A nanobody against bacterial ribosomal protein bS16

A serine near the end of a helix, flanked by two leucines, offers both its hydroxyl and its backbone for hydrogen bonding. It lies beside a patch of nonpolar side chains on the target, the bacterial small ribosomal subunit protein bS16. Every structure and every effect on binding described here comes from computation, not experiment.

The target sequence is: MVKIRLKRMGSKFRPVYKIVAADARAPRDGKIIEALGHYNPKTKELVLNKELVSKWLSLGAKPTDTVTSLLKKQK

The starting nanobody is: QVQLQESGGGLVQAGGSLRLSCAASGHTDSVDYYGWFRQAPGKEREFVGAIFLIFDVTSYADSVKDRFTISRDNAKNTVYLEMNNLKPEDTAVYYCAAAAEYGRNALTERGYDYWGQGTQVTVSS

The two are predicted to dock like this:
């Protein structure tokens, strides 16, 4: 029941995102379990903690389609 | 629908190195992560490490961390397990596994859909 998803940060006109592990039932902007990185769609900057990502994936966290698409582009 | 073939096993002296290969064929575009497991005689199959293709991140069992490295070659659809500083307790049949979806516990056999036949690694003192 853990997802790897984006959590919206910043303002309406300058959105930035955290990449987070969160309970699947939690609201998008609600409580998270752990922050894994951040992404700025304007600058395209992506910062990711690989160790935390691999930990959550190995424990059965499921990335959302949005996260999957984002991370594949950043190879 | 994915076939896995391990190779590269053999006899090696303690302290030595060996690289295993896992060649994947079939519907390999559907694979989300690969894992390596091993089974010593009389023991259950145990997790060694995994590579998650979303960002090529890896995870390892504590017993092999810092000695083993998983990598892959997309052009050859091949996953590698590089084993360094081998010890007699690393002696086992090594298995490659593949999973077609995220969301399962990759530390266990149930996290995987497809399995190879295994390759023997023997580490002598």
């Amino acid at each position: 029941m853990v997802k790897i998803r984006l959590k919206r940060m910043g303002s309406k006109f300058r959105p930035v995102y955290k990449i987070v592990a969160a309970d699947a039932r939690a609201p998008r902007d609600g409580k998270i379990i752990e922050a894994l990185g951040h992404y700025n769609p304007k600058t395209k900057e992506l910062v990711l903690n690989k160790e935390l990502v691999s930990k959550w994936l190995s424990l059965g966290a499921k990335p959302t389609d949005t996260v999957t698409s984002l991370l594949k582009k950043q190879k | 629908q994915v076939q896995l073939q391990e190779s590269g096993g053999g006899l090696v002296q303690a302290g030595g190195s060996l690289r295993l290969s896992c060649a994947a064929s079939g519907h390999t575009d559907s694979v989300d992560y690969y894992g390596w497991f091993r089974q010593a005689p009389g023991k259950e199959r145990e997790f060694v490490g995994a590579i998650f293709l979303i960002f090529d991140v890896t995870s390892y069992a504590d017993s092999v961390k810092d000695r083993f490295t998983i990598s892959r070659d997309n052009a050859k659809n091949t996953v590698y397990l590089e084993m360094n500083n081998l010890k007699p307790e690393d002696t086992a049949v090594y298995y490659c596994a593949a999973a077609a979806e995220y969301g399962r516990n990759a530390l266990t056999e149930r996290g995987y859909d497809y399995w190879g036949q295994g390759t023997q690694v023997t580490v002598s003192s």

Numbering runs sequentially along each chain, not by an antibody scheme. Mutations are always in the binder, and each mutant is compared with its parent, the best design so far.

The serine is the target's Ser58. At the start, Ala106 in the binder's CDR3 pairs with it backbone to backbone, while Tyr102 rests on target Leu57, Lys62 and Pro63. CDR2 supplies the nonpolar Phe52, Ile54, Phe55 and Val57, which spread over the target's two neighboring helices.

With arginine 104 to histidine and alanine 106 to glutamine, the binder is predicted to be far looser than the parent. Arg104 only grazes target residues 57 to 60, whereas Ala106 fits against Ser58. The mutant has no reliable pose, so crowding by the longer glutamine is only a conjecture.

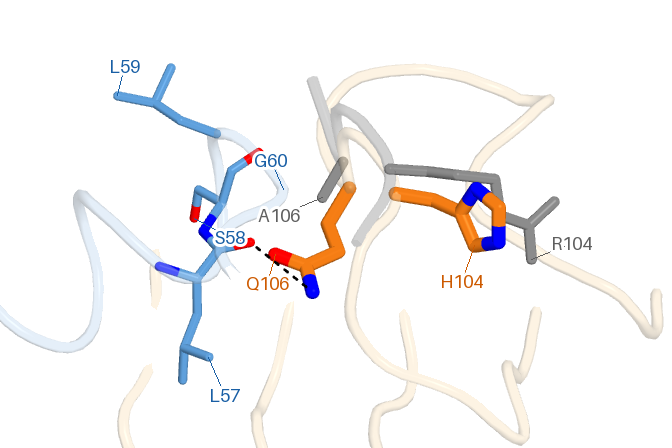
Arginine 104 to histidine and alanine 106 to glutamine near target Leu57 to Gly60, with old side chains gray, new ones orange and the target blue. Only one of the repeated predictions is pictured each time, with dashes for its possible hydrogen bonds; only those that persist from model to model count as bonds in the text.

Phenylalanine 52 to tyrosine with arginine 104 to glycine sharply decreases predicted affinity. The parent's Phe52 lies on target Leu57 and Ser58, but this mutant cannot be placed with confidence. Either the added hydroxyl or a more flexible CDR3 could be responsible.

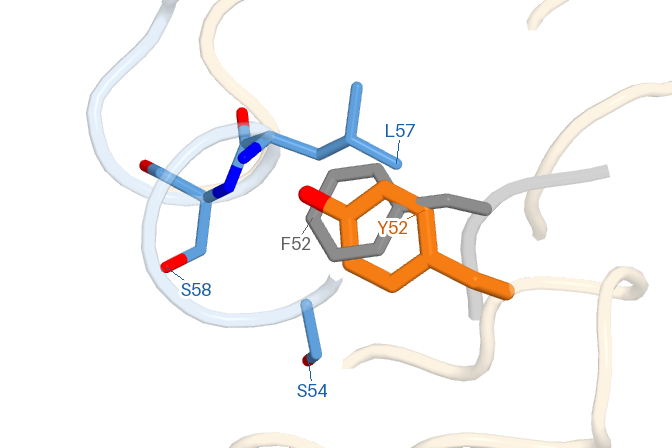
Phenylalanine 52 to tyrosine beside target Ser54, Leu57 and Ser58.

Given alanine 106 to serine and leucine 107 to isoleucine, the binder is expected to bind much less strongly. Ser106 keeps the backbone bond to target Ser58 but loses alanine's packing, and Ile107 remains peripheral. Binder Ser59 gains a hydrogen bond to Ser58, which apparently does not compensate.

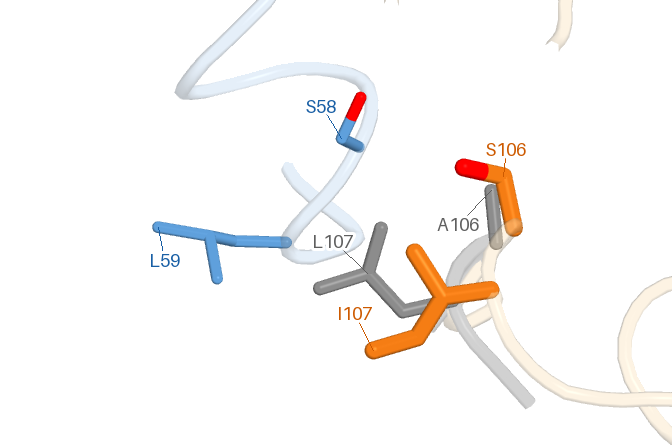
Alanine 106 to serine and leucine 107 to isoleucine by target Ser58 and Leu59.

Serine 30 to aspartate with aspartate 32 to serine favors binding in the model. Neither CDR1 position makes steady contact before or after, although binder Ile54 now reaches target Val67. Moving the charge may act indirectly, but the contacts do not establish how. This mutant becomes the parent.

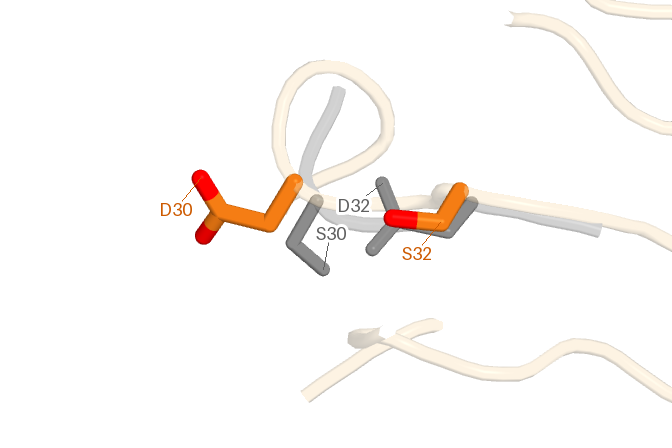
Serine 30 to aspartate and aspartate 32 to serine, with no target residue near enough to draw.

Isoleucine 54 to phenylalanine with arginine 104 to serine gives a binder predicted to be looser. The ring gains target Val53 and Leu57 but gives up Thr68, and binder Phe55 leaves target Lys50. Ser104 skims the surface as arginine did. The larger ring may redistribute the packing without improving it.

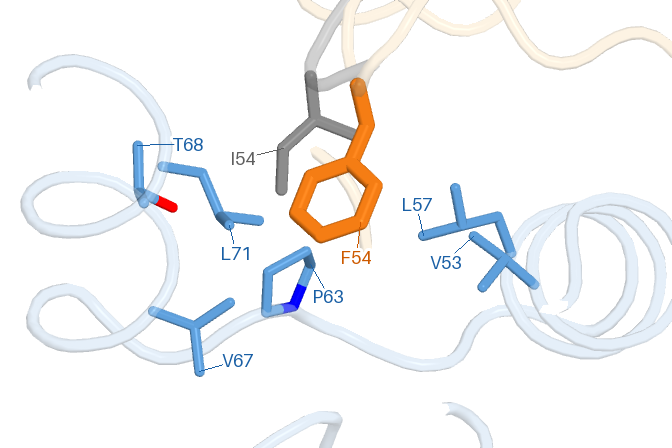
Isoleucine 54 to phenylalanine among target Val53, Leu57, Pro63, Val67, Thr68 and Leu71.

For valine 57 to arginine with glutamate 101 to asparagine, computed affinity falls steeply. Arg57 loses valine's contact with target Val53 and places a positive charge by Lys50, while Asn101 drops a faint contact with Lys62. Binder Phe52 and Ile54 also shed nonpolar contacts. Both charge changes plausibly suit this lysine-bearing surface poorly.

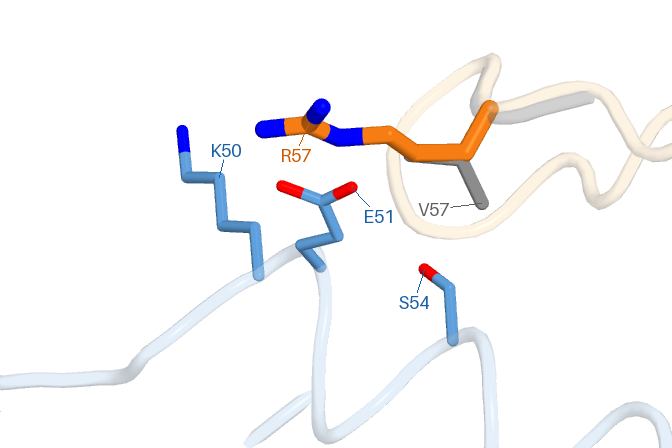
Valine 57 to arginine near target Lys50, Glu51 and Ser54, with the parent laid onto the mutant's pose.

With leucine 53 to isoleucine and asparagine 105 to serine, the binder is expected to bind more strongly. Position 53 loses its backbone bond to target Lys75, but Ser105 bonds to the backbone of target Ser58, which asparagine only brushed. The short hydroxyl side chain seems well matched to this helix end. CDR2 also resettles: Ile54 trades target Pro63 and Val67 for Lys72, and Phe55 trades Leu46 for Val53 and Leu57. The two mutations cannot be credited separately, and both pass into the new parent.

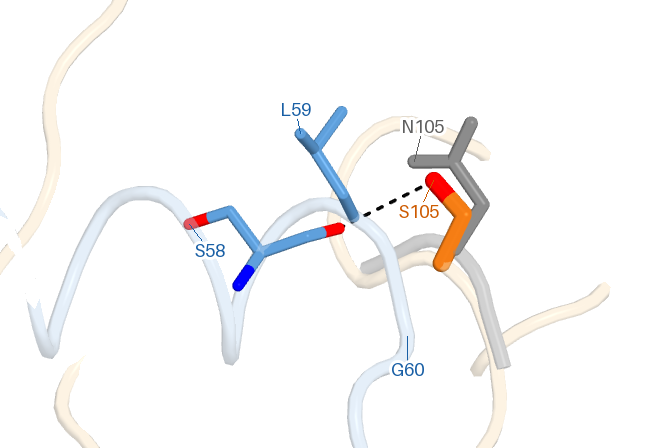
Asparagine 105 to serine beside target Ser58, Leu59 and Gly60.

Tyrosine 102 to leucine with leucine 107 to arginine strongly disfavors predicted binding. Leu102 still meets target Leu57 and Pro63, and Arg107 replaces packing on Ser58 with a hydrogen bond. Binder Phe55, however, shifts from target Leu57, Pro63 and Val67 toward Leu48 and Lys50, perhaps a poorer seat for its ring.

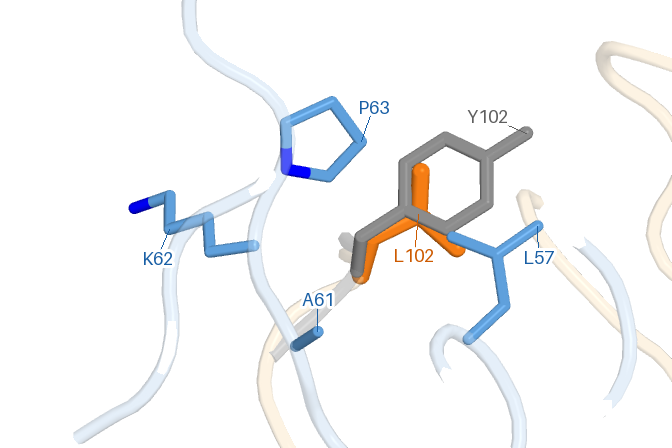
Tyrosine 102 to leucine against target Leu57, Ala61, Lys62 and Pro63.

Tyrosine 102 to tryptophan with glycine 103 to leucine is modelled as far looser than the parent. No dependable pose emerges. In the parent, Gly103 passes lightly over target Gly60, Ala61 and Lys62, so there may be too little room for added bulk in this stretch.

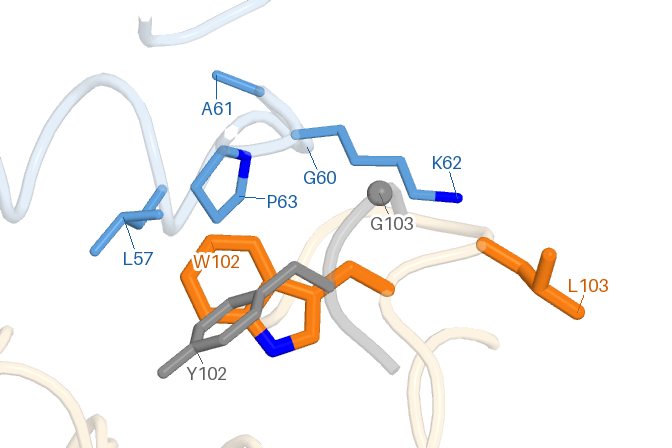
Tyrosine 102 to tryptophan and glycine 103 to leucine, laid onto the parent's pose by target Leu57 and Gly60 to Pro63.

Phenylalanine 52 to tyrosine with threonine 58 to tyrosine leaves predicted affinity about level, and the parent is retained. Tyr52 keeps the packing on target Leu57 and Ser58. Tyr58 keeps the bond to target Ser54, which uses the binder's backbone, though binder Ser59 loses its hydrogen bond. This tolerance casts suspicion on glycine 104 in the earlier Tyr52 mutant, although the parents differ.

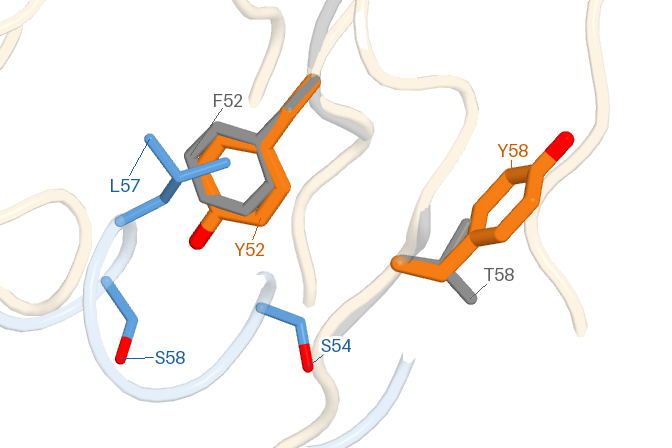
Phenylalanine 52 to tyrosine and threonine 58 to tyrosine along target Ser54, Leu57 and Ser58.

Given tyrosine 102 to leucine and serine 105 to aspartate, the binder is expected to bind less strongly. Leu102 holds target Pro63 but not Leu57, and Asp105 loses the bond to the Ser58 backbone. A carboxylate cannot donate a hydrogen bond and probably fits badly among the free carbonyls at a helix end.

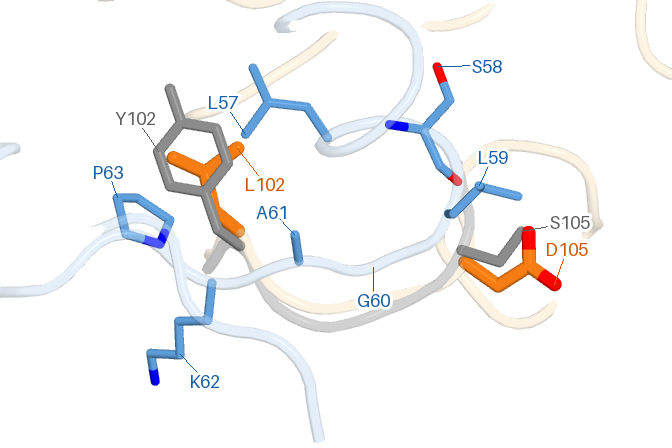
Tyrosine 102 to leucine and serine 105 to aspartate along target Leu57 to Pro63.

Serine 59 to asparagine with glycine 103 to histidine heavily disfavors computed binding. Asn59 preserves the hydrogen bond to target Ser58, and His103 even adds a backbone bond to Gly60. These contacts do not explain the loss, though replacing glycine may strain the loop.

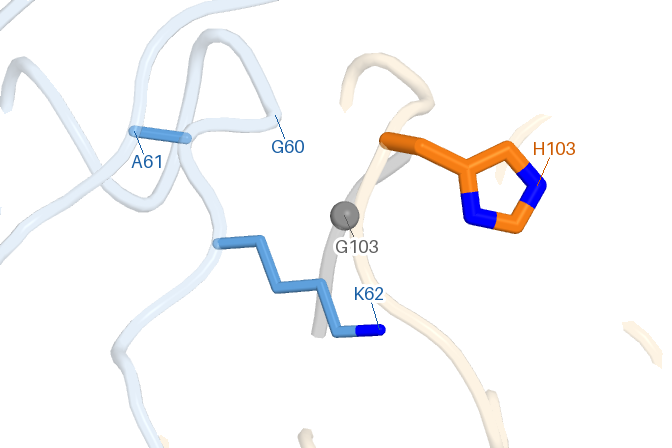
Glycine 103 to histidine next to target Gly60, Ala61 and Lys62.

With serine 59 to aspartate and alanine 106 to arginine, the prediction is a far looser binder. Both original residues hydrogen-bond to target Ser58, and the mutant lacks a credible pose. As with glutamine, a long side chain at 106 may not fit, but the new aspartate could also be at fault.

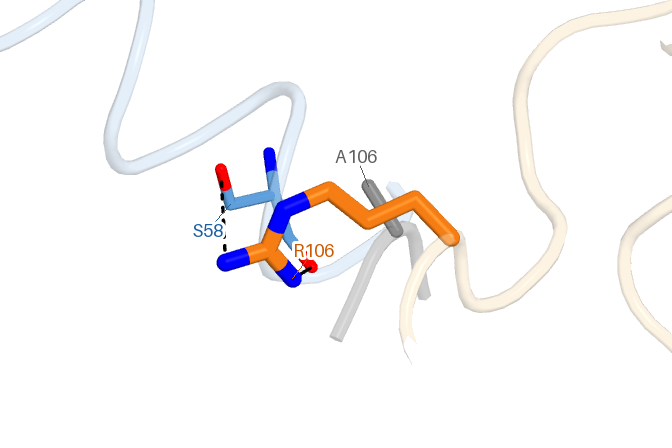
Alanine 106 to arginine beside target Ser58.

Valine 57 to isoleucine with tyrosine 102 to leucine greatly decreases modelled affinity. Ile57 keeps target Val53 and Ser54 but loses Lys50, Leu102 loses Leu57, and binder Phe55 again slides toward target Leu48 and Lys50. Every Leu102 mutant fares worse than its parent, suggesting that the tyrosine ring matters, though leucine is never tried alone.

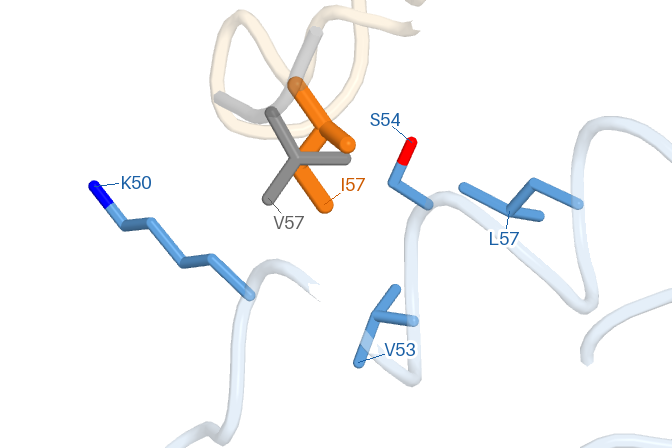
Valine 57 to isoleucine among target Lys50, Val53, Ser54 and Leu57.

If given phenylalanine 52 to valine and isoleucine 54 to leucine, the binder is expected to bind less strongly. Val52 exchanges target Leu57 for Ser54, and Leu54 keeps Leu71 but loses Thr68 and Lys72. Binder Phe55 also leaves target Val53, Leu57 and Pro63. Side-chain shape appears to count here as well as hydrophobicity.

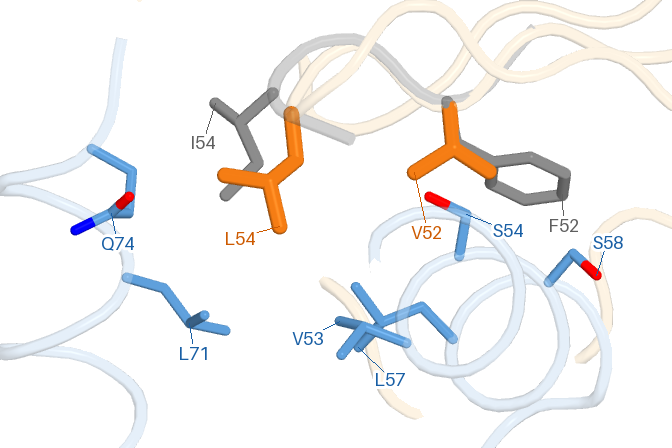
Phenylalanine 52 to valine and isoleucine 54 to leucine near target Ser54, Leu57, Ser58 and Leu71, with the parent laid onto the mutant's pose.

Phenylalanine 52 to leucine with serine 105 to arginine strongly disfavors binding in the model. Leu52 keeps target Leu57 but exchanges Ser58 for Ser54, and Arg105 leans on Leu59 instead of bonding to the Ser58 backbone. Binder Ile54 loses target Thr68 and Lys72. Weakening the hold on Ser58 from both loops may unsettle the wider interface.

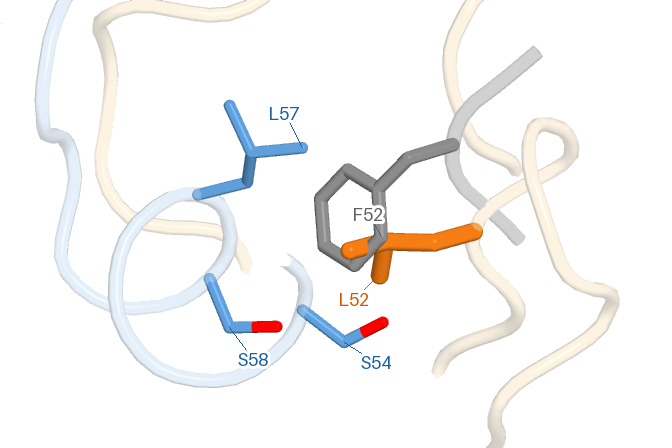
Phenylalanine 52 to leucine beside target Ser54, Leu57 and Ser58.

The best design carries Asp30, Ser32, Ile53 and Ser105. It has a confidently modelled interface and is predicted to bind far better than the start.

Its sequence is: QVQLQESGGGLVQAGGSLRLSCAASGHTDDVSYYGWFRQAPGKEREFVGAIFIIFDVTSYADSVKDRFTISRDNAKNTVYLEMNNLKPEDTAVYYCAAAAEYGRSALTERGYDYWGQGTQVTVSS

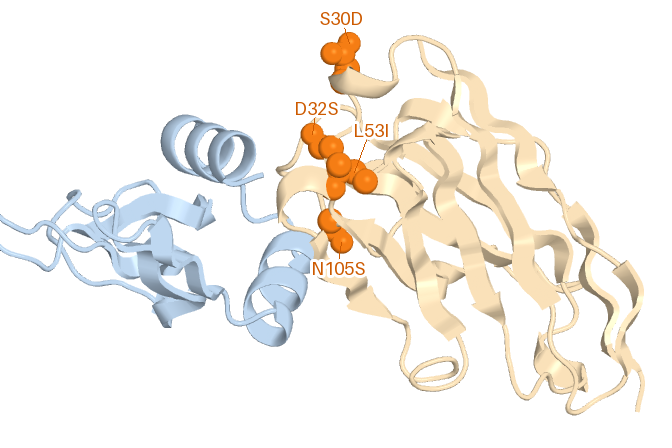
The final complex, with the target pale blue, the binder pale orange and side chains that differ from the start as orange spheres.

The predictions favor a binder that surrounds target Ser58 with small residues: serine at 59 and 105 for hydrogen bonds, and alanine at 106 for backbone pairing, with Leu107 packed alongside. They favor an aromatic ring at binder position 52 over target Leu57 and Ser58, and tyrosine at 102 over Leu57 and Pro63. Binder Phe55 covers the nonpolar patch of target Val53, Leu57, Pro63, Val67 and Leu71, flanked by the compact, branched Ile54 and Val57. Binder position 58 bonds through its backbone and tolerates tyrosine as well as threonine.

Since the mutations come in pairs, the cautions are inferences. The predictions argue against enlarging binder Gly103 or Ala106, putting a charge at 57 or 105, or replacing the rings at 52 and 102 with aliphatic side chains. They also suggest that an extra hydrogen bond is worth little when nonpolar packing is disturbed.